The target is a DUF1893 domain-containing protein from Atopobiaceae.

Target sequence: MWSRSMVGTSTPATSDADMARARELLLAGGTTVAAVKGDVVLTSMEKGVRPLMKWVSRGISLEGFSVADKVVGKAPALLYCLLRARAVYAPVMSLPAKKMLEERGIAVSYDVGVNQVLNARRTGQCPVDASVADIDNPEAGLEAIGKCLERLAGTGGPAASHQ

Starting minibinder: PATFDELLDRLYAAIEDDEFEEQIEILDQIYELVGGRAGLTDEEYALLVQAWARLDDRMYDLRGQLGEIAEFYREIDERFKRILFA

Here is the predicted structure of the unmutated complex.
């Protein structure tokens, strides 16, 4: 049974406190994403889209939740739209992510906006974000993200790596 | 003396290779160079935050390993936060 938050008692003051709590959890360490709605807290140590993909697949809703996430590109933004998050804060957010979230009525805040989130080697755009660059439908985005993750897992074989 | 870009390149490599003591040393050098958030441009801030997020990904992959890795994570995470949010 989840918490009392389904009663619809959310207010601006409660939402401000929820975001403050989410930011504190993010900074406390051991989490890359923290979602808070009153007494209900969801966190993950996985980076990027992976925890969001798991939450979507489990039918979890972030309706009314304030979310703090270290880095938000367009792919996580599409998933926050599917999860129906109320608000998303990130120290770093891409402009495509900002646009996607705002178009769906999700409150946005960030410390620095960037044109794109970089891949791990900093040689170009994050490949997951690139896979959804032209996708604005969150359900289509979910499918594309899944396919992208499968391709990345298939190309990274340890025995074949020379880098 | 090393530039921010040179230190950041070395930091990303050290994170990728799970060289925890080197990560600590490099972050100390970055702190000596910039001091804190006010010493970072927005671009430098964004790059360092992405390195910080990459650290979490490495720690998640190593999560089945023992307590000394967790202690390194705490040390490295605190150094990131001192630079990013001081």

Every structure and binding effect here is a computed prediction, and none has been measured.

Q: Does the design with I24->F and Y60->D show enhanced predicted affinity over the starting binder, our first baseline?

A: No, it is comparable, so the baseline stays. The binder's Y60 rests against target M45 and E46, while D60 meets target E46 and K47 and hydrogen-bonds to the K47 backbone. The pose shifts: binder D61 gains a salt bridge to that lysine, but binder Y73 lets go of target G30, so gains and losses may cancel. Position 24 makes no steady target contact either way.

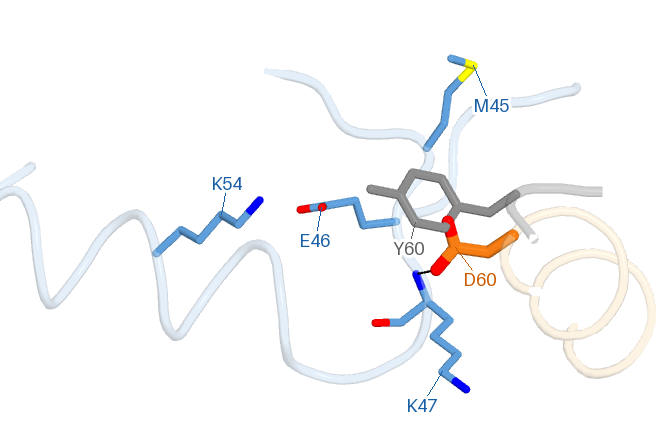
Y60->D near target M45, E46 and K47, with the old side chain gray, the new one orange and target residues blue. Here and below, any dashes link polar atoms that lie close in one sampled model; the text counts only contacts that most of the models share.

Q: Give me a call on W52->Q with Y60->Q: keep, cut, or indifferent?

A: Cut; predicted binding worsens sharply. In the baseline, W52 lies against target K70, and Y60 against target M45 and E46. The new design cannot be placed reliably on the target, perhaps because glutamines offer less surface than the aromatic rings they replace.

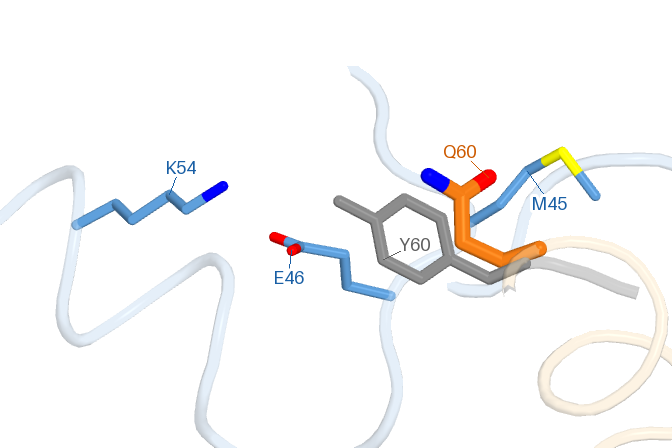
Y60->Q beside target M45, E46 and K54.

Q: True or false: the design with A46->G and F85->Y would outperform the baseline in binding the target.

A: False, it is predicted to underperform badly, and no dependable binding mode emerges. A46 originally touches target V92, and F85 touches target L27. Glycine removes a methyl group and tends to loosen helices, while tyrosine brings a polar hydroxyl to a greasy contact. Either could be responsible.

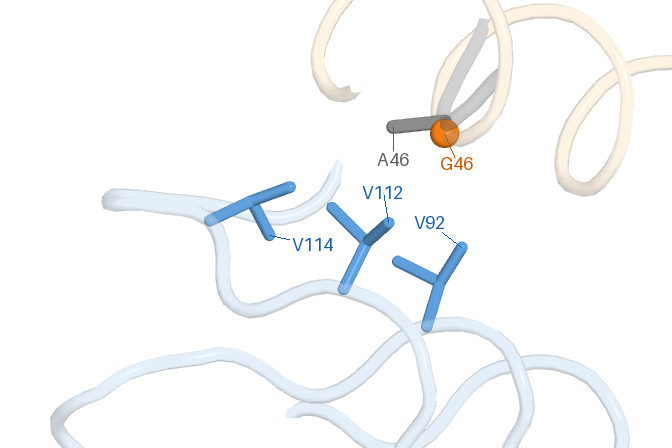
A46->G with target V92, V112 and V114.

Q: After W52->M and K81->W, does the binder bind the target more or less avidly?

A: Less avidly, the prediction suggests. M52 still leans on target K70. W81 keeps the hydrogen bond that K81 makes to the backbone of target L27, but no longer nestles against that residue. That loss may matter, as may the smaller side chain at 52.

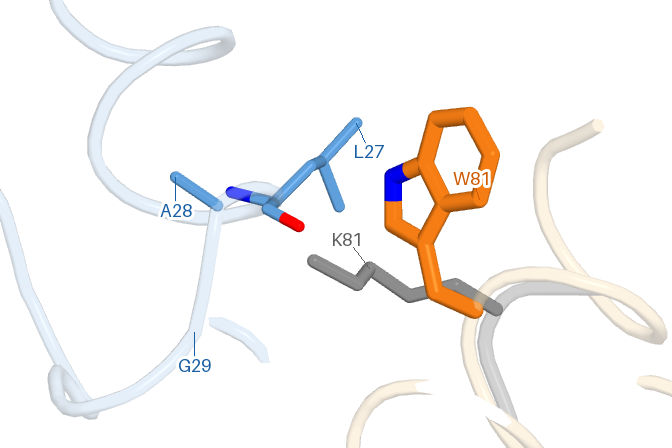
K81->W next to target L27, A28 and G29.

Q: Does Y60->R weaken or strengthen binding to the target?

A: It greatly weakens predicted binding. Arginine touches target M45 and E46 just as tyrosine does, so the contacts alone do not explain the drop. One plausible reason is that a positive charge is unwelcome so close to target K47.

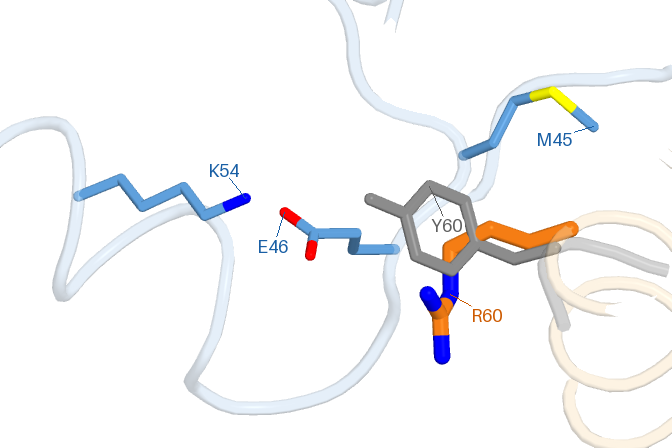
Y60->R alongside target M45, E46 and K54.

Q: Does the design with W52->E and Y60->K outperform the baseline at binding?

A: No, it is predicted to underperform by a wide margin, and its position on the target is uncertain. It gives up the tryptophan against target K70 and the tyrosine against target M45 and E46. Lysine at 60 may share arginine's charge problem, though W52->E could also contribute.

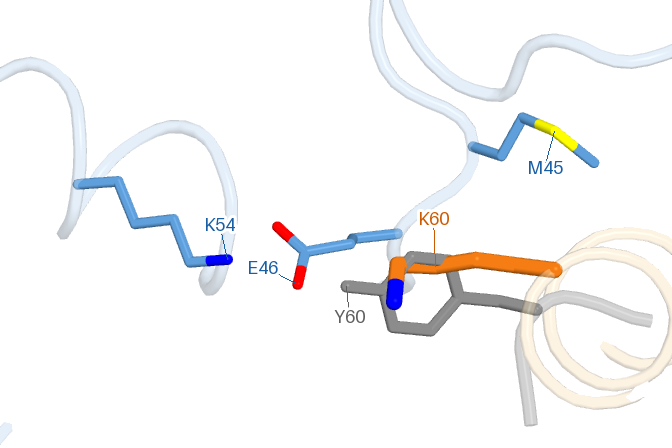
Y60->K with target M45, E46 and K54.

Q: Does the design with Y60->D and I69->L show enhanced affinity over the baseline?

A: Yes, predicted affinity is enhanced, and both substitutions enter the baseline. D60 again trades target M45 for K47 and its backbone hydrogen bond, and an acid should suit this lysine's neighborhood. Binder D61 forms a salt bridge with target K47, binder W52 reaches target L27, and binder R63 picks up target M45, while binder Y73 loses target G30. Position 69 has no steady target contact before or after. Still, Y60->D only ties when paired with I24->F, so it cannot take sole credit.

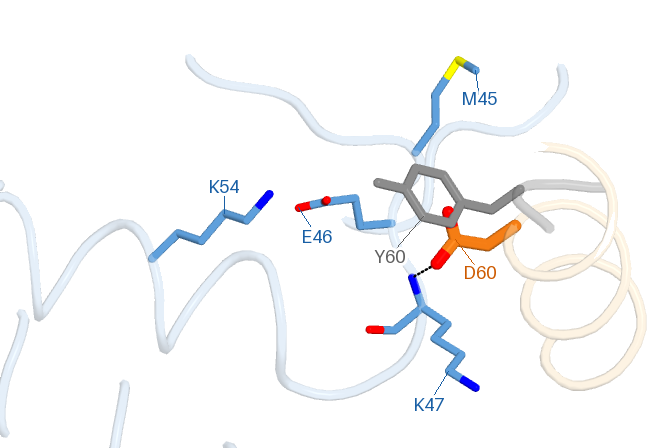
Y60->D among target M45, E46, K47 and K54.

Q: Give me a call on V49->Y with A53->I: keep, cut, or indifferent?

A: Cut; computed binding is much worse, with no trustworthy placement. V49 sits against target P91 and V92, while A53 only grazes target V71. Enlarging both side chains may leave the helix too little room to lie against the target.

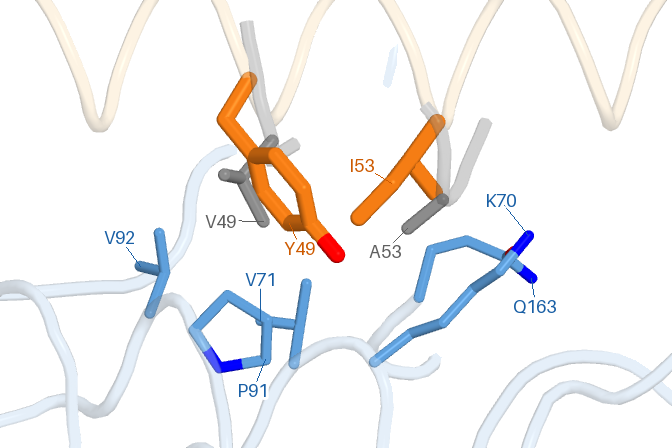
V49->Y and A53->I near target K70, V71, P91 and V92.

Q: True or false: the design with I24->F and G64->P would outperform the baseline in binding the target.

A: True, it is predicted to outperform it, and both substitutions carry forward. Neither position contacts the target steadily, before or after. Elsewhere, binder Y73 regains its contact and hydrogen bond with target G30, binder K81 hydrogen-bonds to the backbone of target L27, and binder R63 leaves target M45. The effect looks indirect, perhaps through changed internal packing or proline's restriction of the backbone.

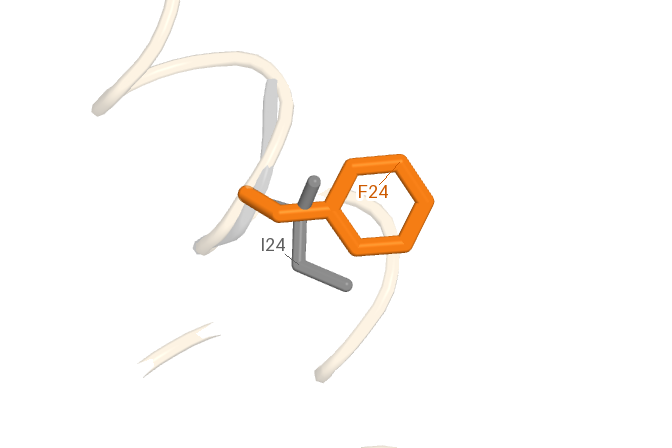
I24->F, with no target residue close enough to be drawn.

Q: After A46->P, does the binder bind the target more or less avidly?

A: Apparently neither; modelled binding looks about the same, so A46 stays. Proline extends alanine's contact with target V92 to V112 and V114. However, binder R54 loses target A120, and binder D60 and D61 loosen their hold on target K47, which may offset the gain.

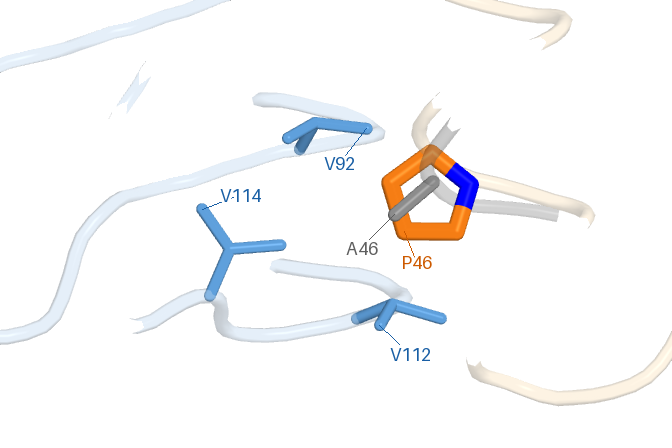
A46->P beside target V92, V112 and V114.

Q: Does Y45->L with V49->A weaken or strengthen binding to the target?

A: It weakens predicted binding severely, leaving no convincing bound arrangement. In the baseline, Y45 covers target P91, D111 and V112 and hydrogen-bonds to D111, while V49 meets target P91 and V92. Both replacements are smaller, and leucine has no hydroxyl, so the pair probably hollows out this patch.

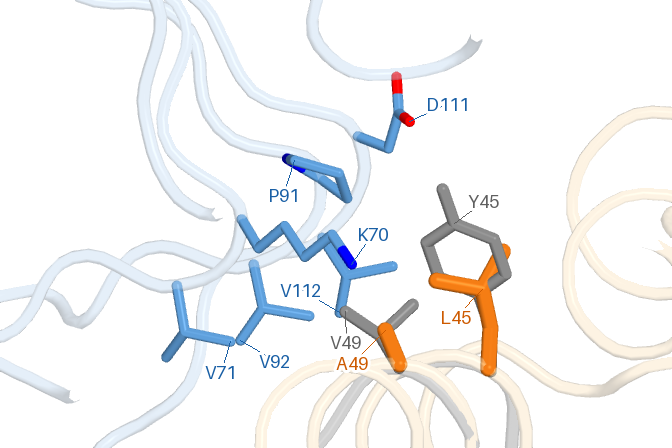
Y45->L and V49->A near target P91, V92, D111 and V112.

Q: Does the design with L8->A and R63->L outperform the baseline at binding?

A: No, it is predicted to fall far short. L8's contact with target R122 fades to a graze, and R63's faint touch on target E46 disappears. Binder D60 and D61 also lose some grip on target K47. New salt bridges, from binder D5 to target R122 and binder D17 to target R121, apparently do not compensate.

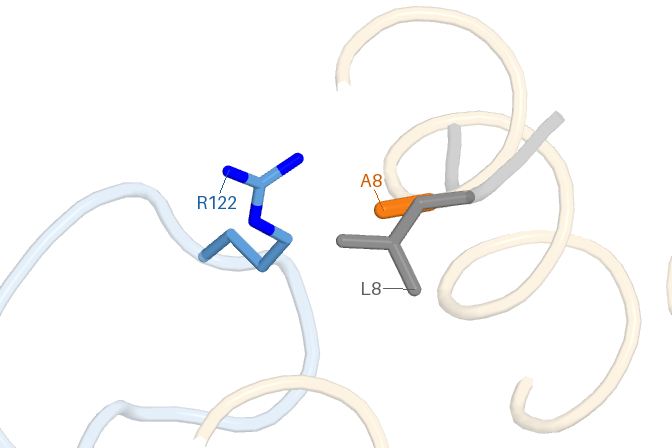
L8->A next to target R122.

Q: Does the design with Y12->R and Q50->R show enhanced affinity over the baseline?

A: No, predicted affinity is greatly diminished, and the binder finds no reliable seat. Y12 normally lies against target R122, while Q50 touches target V71 and hydrogen-bonds to the backbone of target L118. Placing more arginines near the target's R121 and R122 plausibly causes repulsion.

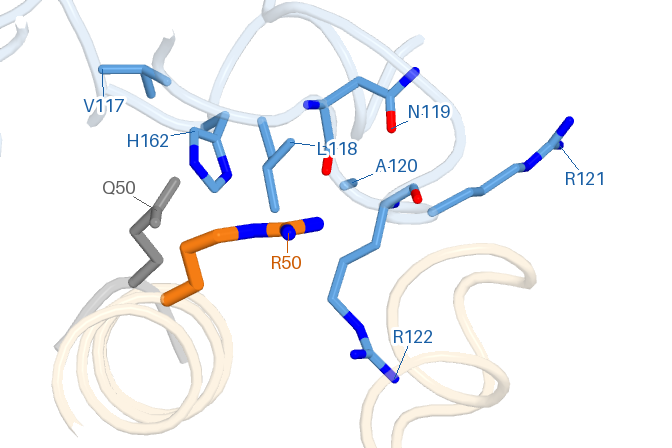
Q50->R, laid onto the earlier design's pose, near target V117, L118, R121 and R122.

Q: Give me a call on Y12->F with D61->E: keep, cut, or indifferent?

A: Cut; predicted binding worsens. F12 keeps tyrosine's contact with target R122, and E61 keeps aspartate's contact and salt bridge with target K47. The design loses only a hydroxyl and gains only a methylene, and the contacts do not explain the decline.

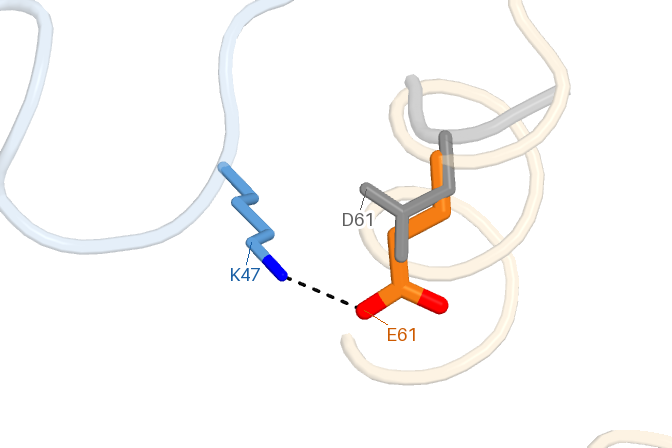
D61->E beside target K47.

Q: True or false: the design with V49->L and D57->S would outperform the baseline in binding the target.

A: False, it is expected to bind much worse. L49 adds target K70 to valine's partners, P91 and V92. S57 still touches target K47, but without aspartate's negative charge, and binder D60 and D61 both lose contacts with that lysine. Extra bulk at 49 may nudge the helix, or the missing charge may weaken the acidic cluster.

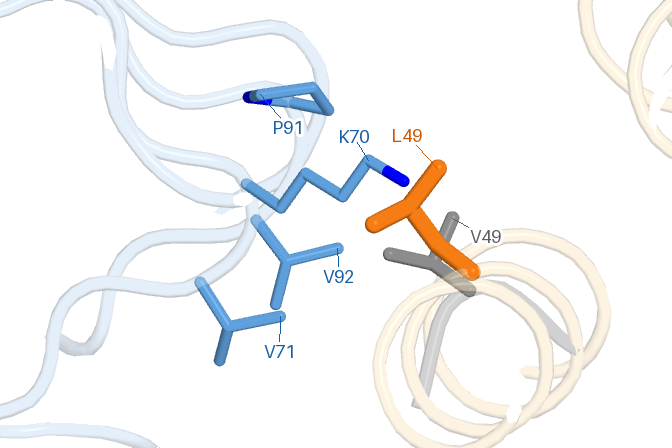
V49->L among target K70, V71, P91 and V92.

Q: After V49->A and Q50->L, does the binder bind the target more or less avidly?

A: Less avidly, by the prediction. A49 merely brushes target V71 and V92, where valine fits against P91 and V92. L50 touches target L118 but lacks glutamine's hydrogen bond to its backbone. Binder L8 also slips off target R122. Either substitution could account for the loss.

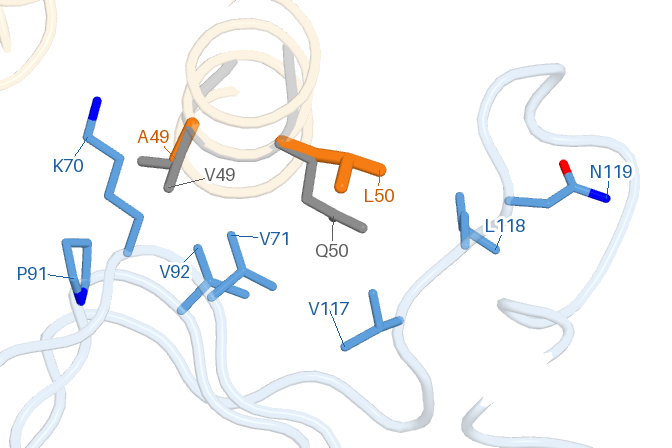
Q50->L and V49->A near target V71, P91, V92 and L118.

Q: Does Q50->M weaken or strengthen binding to the target?

A: It strengthens predicted binding and joins the baseline. Methionine gives up the backbone hydrogen bond, keeps target V71 and settles against target V117 and L118. A flexible, nonpolar side chain seems to suit this greasy patch. Since the hydrogen bond appears dispensable, the previous design may suffer instead from V49->A or leucine's branched shape.

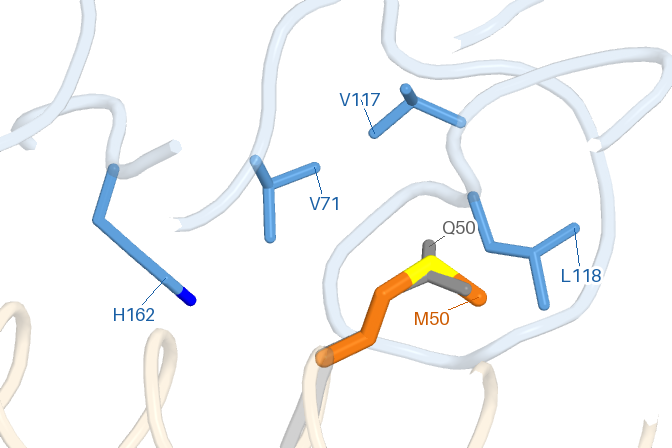
Q50->M with target V71, V117 and L118.

Q: Does the design with E44->Q and D77->S outperform the baseline at binding?

A: Yes, it is predicted to outperform it, and both substitutions are kept. Position 44 has no steady target contact in either form. D77 skims target G29 and K70, and S77 skims only G29. Binder V49 gains target K70 and binder D61 closes in on target K47, while binder M50 loses target V117 and binder Y73 loses its hydrogen bond to target G30. Removing two negative charges may help, but the contacts offer no clear cause.

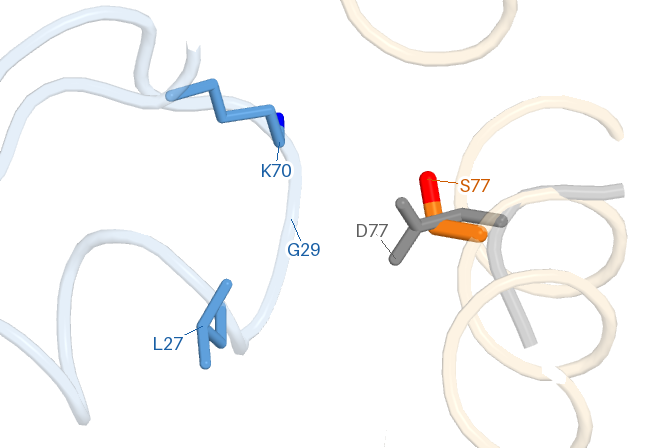
D77->S near target L27, G29 and K70.

That design is the best overall and is predicted to bind far better than the start, with a confidently modelled interface. It carries I24->F, E44->Q, Q50->M, Y60->D, G64->P, I69->L and D77->S.

Final sequence: PATFDELLDRLYAAIEDDEFEEQFEILDQIYELVGGRAGLTDEQYALLVMAWARLDDRMDDLRPQLGELAEFYREISERFKRILFA

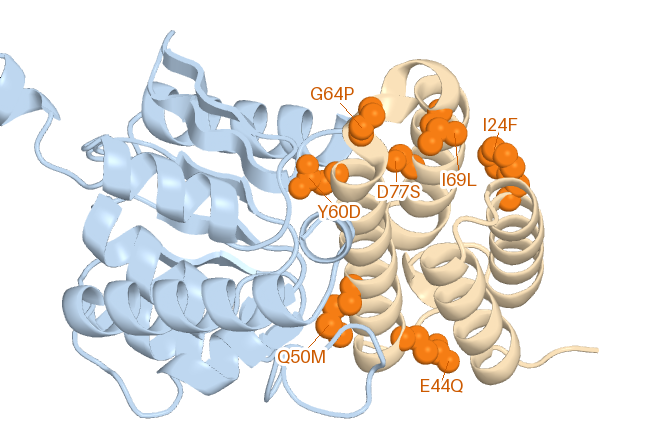
The final complex, with the target pale blue, the binder pale orange and side chains that differ from the start as orange spheres.

So what does this target want? The predictions favor a helix, here the binder's third, that pairs a closely fitted nonpolar patch with an acidic one. On the nonpolar side, binder Y45 spans target P91, D111 and V112, small A46 and medium-sized V49 meet target V92, and flexible M50 reaches target V71 and L118. That methionine is the only gain traced to a single substitution. On the acidic side, binder D56 pairs with target K70, while aspartates at 57, 60 and 61 gather around target K47. Around these patches, the predictions favor keeping the binder's aromatic W52 and F85 against target L27, and its D9 and Y12 against target R122. Positions away from the interface also deserve attention, since they can apparently alter contacts elsewhere.

The predictions disfavor a positive charge at binder position 60. More tentatively, because these substitutions come in pairs, they also argue against making V49 larger or smaller, replacing the rings of Y45 or W52, neutralizing D57, or putting arginines at binder positions 12 and 50.